Mutating a minibinder against the head-tail joining protein

The target was the head-tail joining protein, with this sequence: MITVAEIKNNLRIDYDEDDTYLEMLLGAAQLYILGSIEVTVLPDDPKTNTLVFMLVSLWYENRVPATNAIQQQVPFTITAMIHQLRGVV

The starting minibinder had this sequence: SEKEVLDKIVEELEEILKLVRKGGKGFDIAYEKAKKIVEKLEELAKKSEKASIIELLIFQAKLLVKVIKKGMKSYIEDLIELAKEWVKVIKRN

Predicted complex (target, then binder):
Amino acid sequence: MITVAEIKNNLRIDYDEDDTYLEMLLGAAQLYILGSIEVTVLPDDPKTNTLVFMLVSLWYENRVPATNAIQQQVPFTITAMIHQLRGVV
Amino acid sequence: SEKEVLDKIVEELEEILKLVRKGGKGFDIAYEKAKKIVEKLEELAKKSEKASIIELLIFQAKLLVKVIKKGMKSYIEDLIELAKEWVKVIKRN
Repeated sequence: MITVAEIKNNLRIDYDEDDTYLEMLLGAAQLYILGSIEVTVLPDDPKTNTLVFMLVSLWYENRVPATNAIQQQVPFTITAMIHQLRGVV
Repeated sequence: SEKEVLDKIVEELEEILKLVRKGGKGFDIAYEKAKKIVEKLEELAKKSEKASIIELLIFQAKLLVKVIKKGMKSYIEDLIELAKEWVKVIKRN
């Protein structure tokens, strides 16, 4: 499963001040995916990690509070990938 | 029962929120309560068919313990609300 360290590397974040915020967003992304595909286990599939990264990146770049993030509309590319991930389960 | 344990955890999360809002010694009591929540969740995960999703909640509960220790009040409130949403997801499935 993708980590905060991997997220920071991909976003080119080289400071630690946002680590707690990123950990919260990671949890929110996992919750969003679990709620969206209505399962009790995150699928063991590369699309899961990609979705987590896309959600965290979206919310981080816009400084969305983690509690608000799980209620927001997401871009079509994220919706399409969620649909594909349902097919894997 | 698993539902009973989860309901009690939600009650304890609400108590932690009250304690943090009071400040002072409330943070110390909240810290000890949060550590007990982690322990209860770890025991639940050992015997639950939903262990994988409960382990994700355990990660967030451990983060809650850290932010209480650091006195990060706004993060504490956000983590409590997220934890309550996690419980809803666990109970739904």

All structures and effects on binding described here were computed predictions, not measurements.

Round 1 tested F59K, and the predicted verdict on binding was strongly favorable. Position 59 lay in the binder's third helix, where neither phenylalanine nor lysine kept a steady contact with the target. The mutation traded an aromatic ring for a flexible, positively charged side chain, but the contacts did not explain the large gain. This variant became the parent, the design on which further mutations were made.

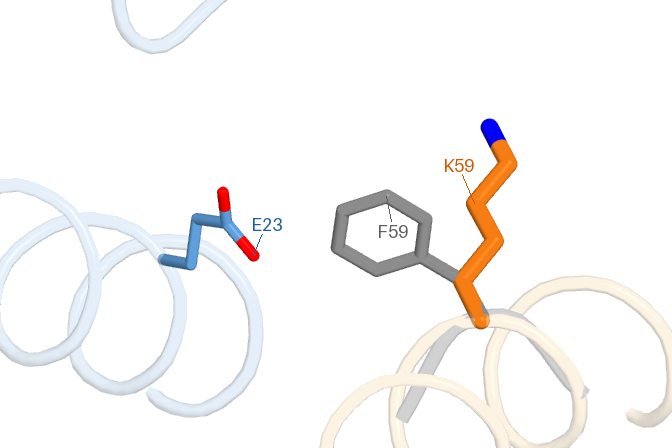
F59K is shown with target Glu23, with the old side chain in gray, the new one in orange and the target in blue. Dashes in these pictures mark polar contacts in a single prediction; the description keeps to bonds found in a majority of the models.

In round 2, L56F appeared highly detrimental to modelled binding. Leu56, in the binder's third helix, had rested against Leu42 in a target loop. Phenylalanine also reached target Met1, Gln30 and Leu34, but binder Ile53 and Gln60 lost their hydrogen bonds to the backbones of target Thr40 and Glu23, respectively, and binder Leu82 left target Ile70. The ring may have made room for itself by shifting the binder. Leu56 stayed.

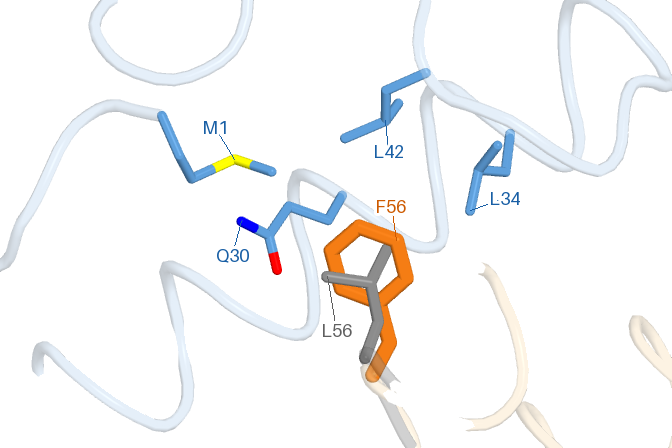
L56F is shown with target Met1, Gln30, Leu34 and Leu42.

After D78L in round 3, the binder was predicted to hold the target more loosely than the parent did. Asp78, in the binder's fourth helix, had lain against target Met24 and Thr67. Leucine kept both neighbors, while binder Leu82 lost touch with target Ala66. A purely hydrophobic side chain thus brought no new partner, and perhaps suited this partly polar spot poorly. The mutation was dropped.

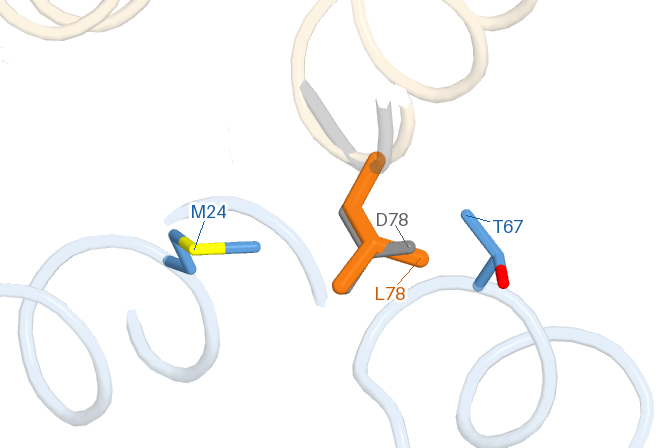
D78L is shown with target Met24 and Thr67.

Round 4 placed S52R on the binder, and computed affinity decreased relative to the parent. Both serine and arginine met target Val41 from the binder's third helix, but with arginine the neighboring Ile53 lost its backbone hydrogen bond to target Thr40. Such bonds need close, well-aligned main chains, and the long, charged side chain may have hindered that approach. Ser52 was retained.

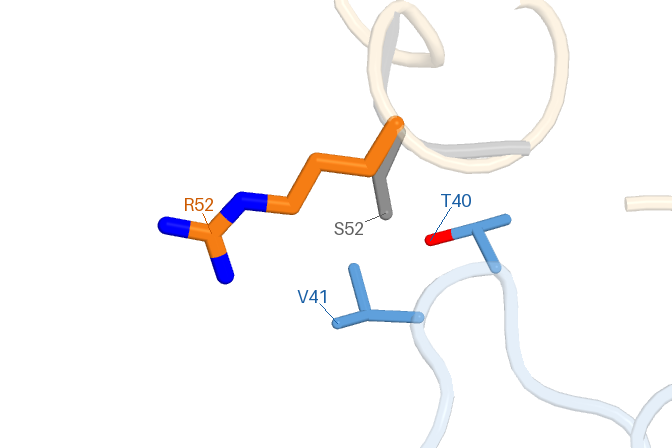
S52R is shown with target Thr40 and Val41.

I53Q, in round 5, was predicted to be very unfavorable for binding. Besides making its backbone bond, binder Ile53 had nestled against target Leu34 and Thr40. Glutamine still touched Thr40 and hydrogen-bonded to the target backbone at Val39 and Thr40, but gave up Leu34 and the bond between main chains. Binder Gln60 also lost its bond to target Glu23, and binder Trp86 its contact with target Gly27. The new polar contacts apparently could not replace a well-seated hydrophobic side chain, and Ile53 stayed.

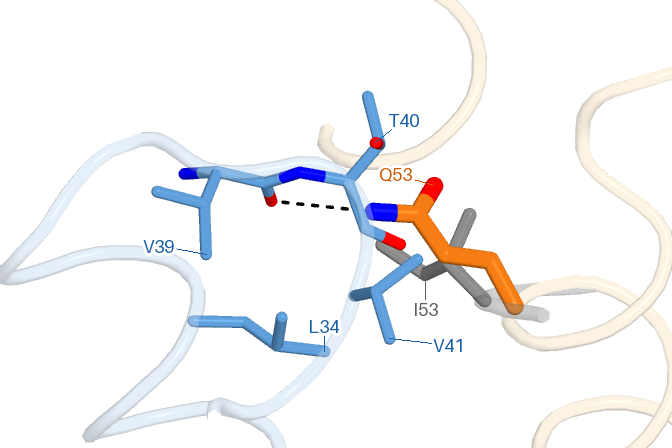
I53Q is shown with target Leu34, Val39, Thr40 and Val41.

In the modelled complex of round 6, the L56M variant bound less favorably than the parent. Methionine touched target Leu42 just as leucine had. Elsewhere, the hydrogen bonds from binder Ile53 to target Thr40 and from binder Gln60 to target Glu23 disappeared, and binder Trp86 parted from target Gly27. Together with L56F, this suggested that leucine's compact, branched shape mattered beyond its hydrophobicity. The parent was unchanged.

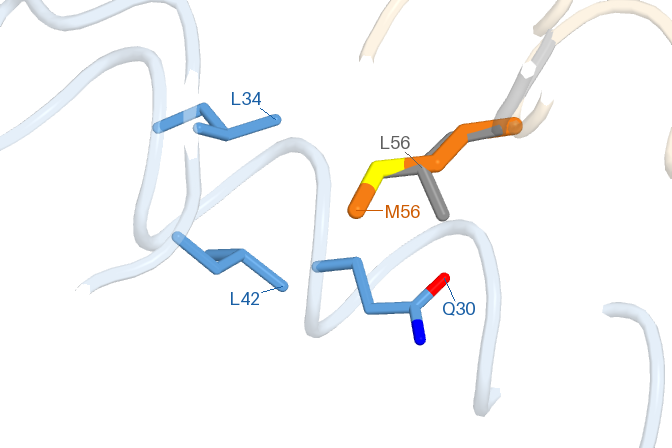
L56M is shown with target Gln30, Leu34 and Leu42.

For S52A in round 7, the computed verdict on binding was neutral. Binder Ser52 had sat against target Val41, whereas alanine only grazed that residue and Thr40. The serine hydroxyl therefore seemed dispensable, and the contrast with arginine suggested that a small side chain was what suited this spot beside the target loop. The parent kept its serine.

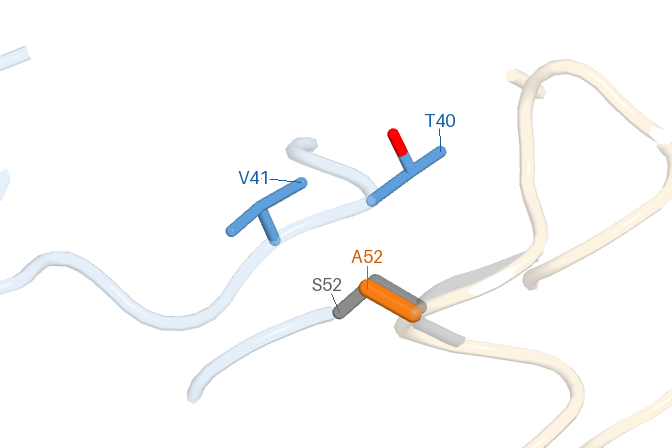
S52A is shown with target Thr40 and Val41.

In round 8, D78Q appeared beneficial to predicted binding. Glutamine preserved the aspartate's contacts with target Met24 and Thr67, reached Pro65 as well, and formed a hydrogen bond to the backbone of target Ala66. It is one carbon longer than aspartate, and its neutral amide can both donate and accept hydrogen bonds. That combination probably supplied what aspartate and leucine had lacked. D78Q joined F59K in the new parent.

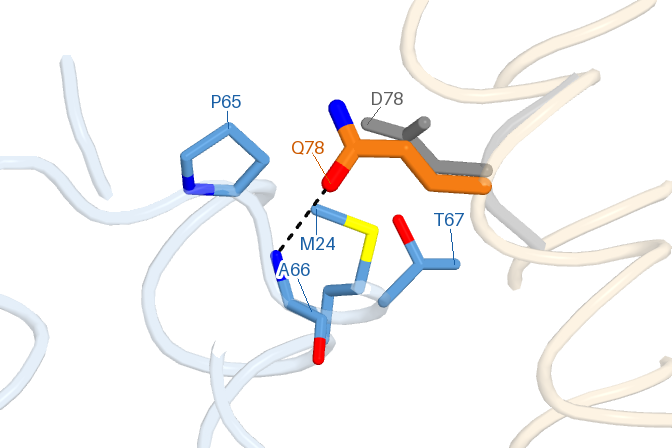
D78Q is shown with target Met24, Pro65, Ala66 and Thr67.

After L82F in round 9, the binder was expected to grip the target far more loosely than the parent did. From the binder's fourth helix, Leu82 had fitted among target Met24, Ala28, Ala66, Thr67 and Ile70. Phenylalanine kept only Ala28 and Ile70. Binder Gln60 also lost its bond to target Glu23 and its contact with Gly27, and binder Glu81 left target Thr67. The rigid ring probably fitted poorly between the target's helices. Leu82 stayed.

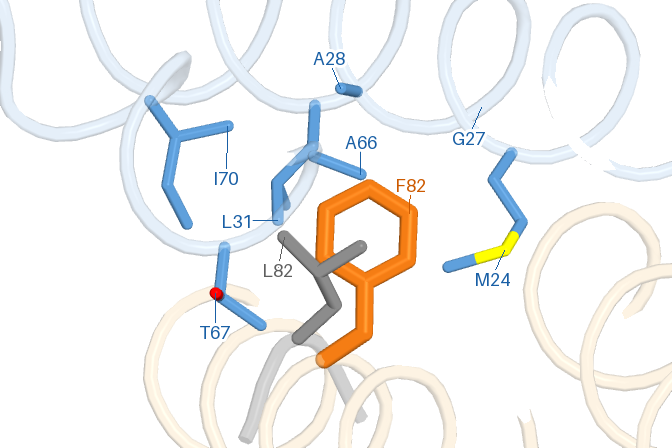
L82F is shown with target Met24, Ala28, Ala66, Thr67 and Ile70, among others.

Round 10 introduced Y75V, and predicted affinity fell below that of the parent. Tyr75, in the binder's fourth helix, had spread across Thr20, Tyr21 and Met24 on a target helix, while valine reached only Met24. The short side chain was still hydrophobic, so the likely cost was the surface that the broad aromatic ring had covered. The mutation was not carried forward.

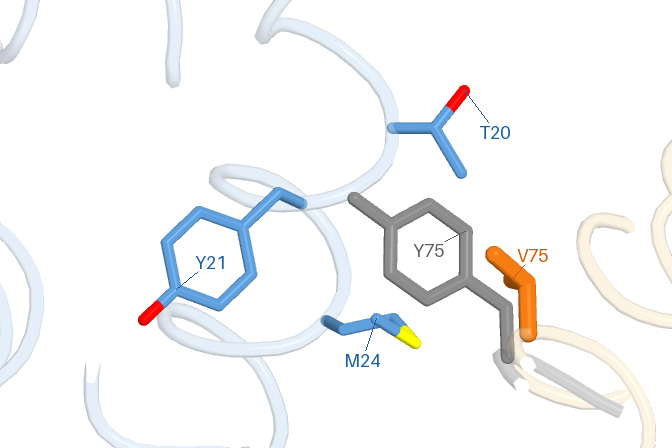
Y75V is shown with target Thr20, Tyr21 and Met24.

Q78R, in round 11, was computed to be unfavorable for binding. Arginine held on to target Met24 but lost the glutamine's contacts with Pro65 and Thr67 and its bond to the Ala66 backbone. A new contact between binder Met72 and target Thr20 did not make up the difference. Arginine is also a hydrogen-bond donor, so the position seemed to depend on glutamine's particular length or neutrality. Gln78 remained.

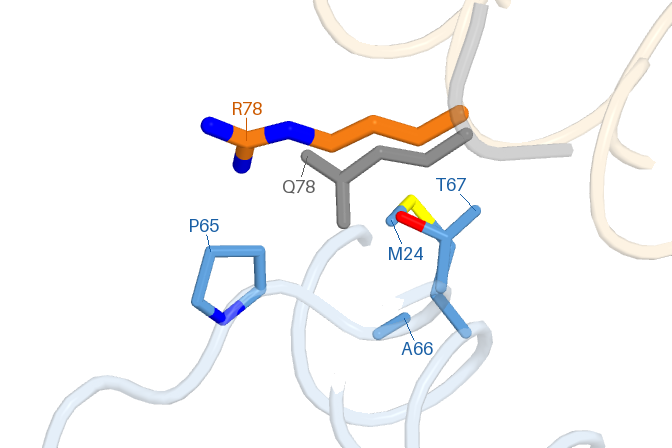
Q78R is shown with target Met24, Pro65, Ala66 and Thr67.

In round 12, the W86Y variant was modelled as binding more favorably than the parent. Trp86, in the binder's fourth helix, had covered target Gly27, Gln30, Leu31 and Leu34. Tyrosine touched only Gly27 and Leu31, but added a hydrogen bond to the Gly27 backbone. Glycine leaves its main chain exposed, which plausibly suited a ring tipped with a hydroxyl. Meanwhile, binder Leu56 moved from target Leu42 to Gln30, and binder Gln60 and Leu63 lost contact with target Gly27 and Met24, respectively. W86Y was added to the parent.

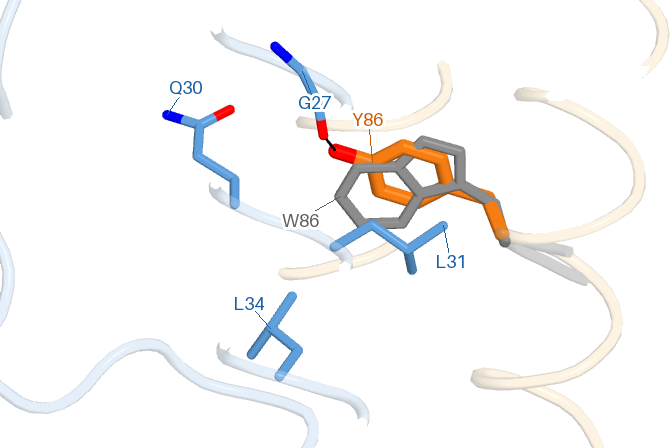
W86Y is shown with target Gly27, Gln30, Leu31 and Leu34.

Round 13 tested V67E, and the predicted verdict was neutral. Val67, in the binder's third helix, had only brushed target Thr20, whereas glutamate lay against it and made a hydrogen bond. A charged group must give up some water to form such a bond, which may have cancelled the benefit. The parent kept Val67.

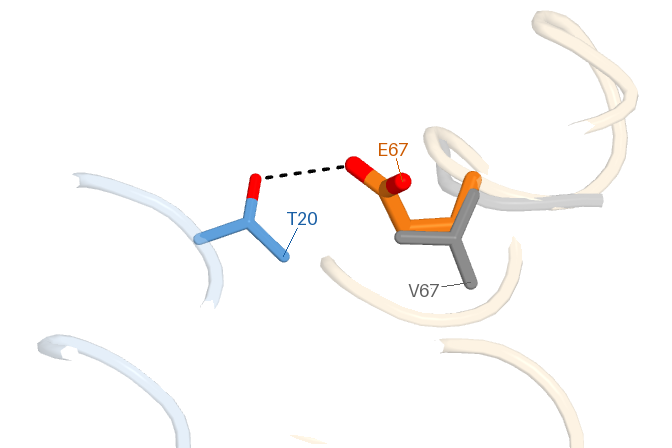
V67E is shown with target Thr20.

In round 14, L82W appeared severely detrimental to computed binding. In this parent, binder Leu82 touched target Ala28 and Ile70, and tryptophan added Met24, Leu31 and Ala66. Binder Leu63 and Glu85 also gained target Met24 and Leu31, respectively. However, binder Lys50 and Ser52 came away from the target loop at Thr40 and Val41, and binder Gln60 lost its bond to target Glu23. As with phenylalanine, extra bulk seemed to unseat other parts of the interface. Leu82 was retained.

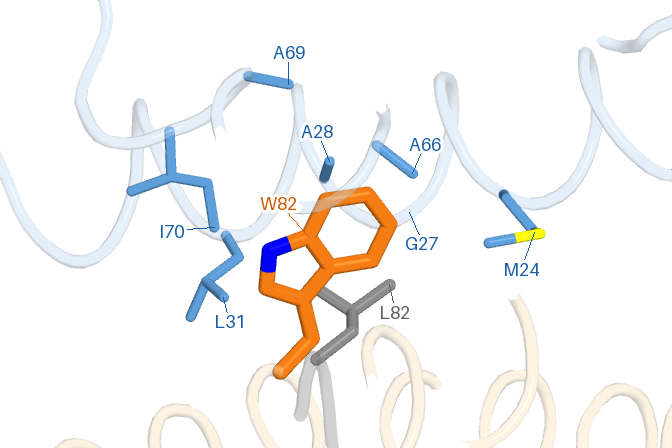
L82W is shown with target Met24, Ala28, Leu31, Ala66 and Ile70, among others.

After Y86Q in round 15, the binder's predicted hold on the target was much looser than the parent's. Glutamine still met target Leu31 but neither touched nor bonded to Gly27. Binder Gln60 lost its bond to target Glu23, and binder Gln78 left target Pro65. Binder Asn93 exchanged its contact with target Thr40 for one with Glu38 and bonds to the backbones of Leu34 and Val39. A flexible amide apparently could not stand in for an aromatic ring, and Tyr86 stayed.

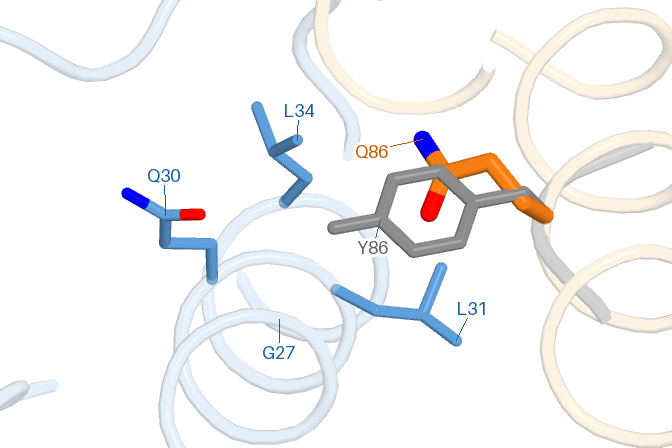
Y86Q is shown with target Gly27, Gln30, Leu31 and Leu34.

Round 16 placed N93Q on the binder, and computed affinity roughly matched that of the parent. Asn93, in the loop at the binder's C-terminus, had leaned on target Thr40. The longer glutamine kept that contact and also reached target Glu38. Chain ends are often mobile, which may be why the extra reach counted for little. The mutation was not kept.

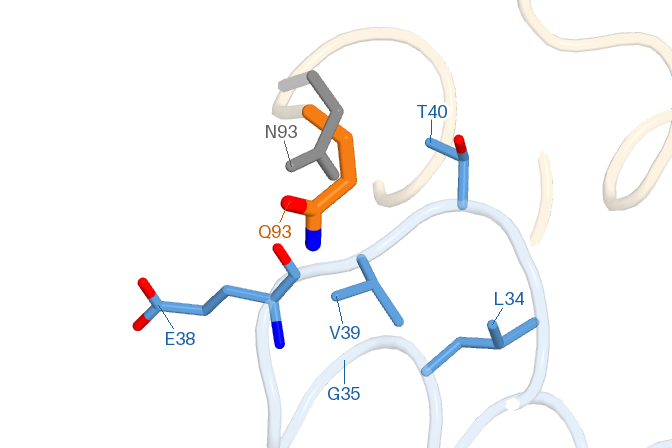
N93Q is shown with target Leu34, Gly35, Glu38, Val39 and Thr40.

The best design overall was F59K+D78Q+W86Y, which had a confidently modelled interface and was predicted to bind far better than the starting design. Its sequence was: SEKEVLDKIVEELEEILKLVRKGGKGFDIAYEKAKKIVEKLEELAKKSEKASIIELLIKQAKLLVKVIKKGMKSYIEQLIELAKEYVKVIKRN

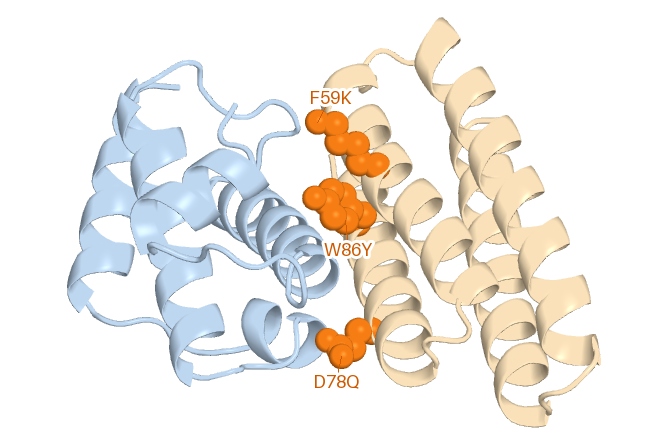
The whole final complex is shown with the target in pale blue, the binder in pale orange and the side chains of F59K+D78Q+W86Y as orange spheres.

The predictions favored a binder that met this target with its third and fourth helices, using closely fitted side chains. On the fourth helix, that meant a broad ring at position 75 over target Thr20, Tyr21 and Met24, glutamine at 78 to reach the target's Ala66 backbone, leucine at 82 between target Ala28 and Ile70, and an aromatic residue at 86, preferably tyrosine, against target Gly27 and Leu31. On the third helix, it meant a small residue at 52, isoleucine at 53 beside target Leu34 and Thr40, and leucine at 56. Lysine was strongly preferred to phenylalanine at 59, for reasons the contacts did not reveal.

The predictions disfavored aromatic bulk at binder positions 56 and 82, methionine at 56, arginine at 52, leucine or arginine at 78, valine at 75, and glutamine at 53 or 86. Added contacts at 67 and 93 made little difference. Many of the variants with weaker predicted binding had lost the hydrogen bond from binder Ile53 to target Thr40 or from binder Gln60 to target Glu23, so the predictions appeared to favor preserving those bonds to the target's backbone over simply touching more of its surface.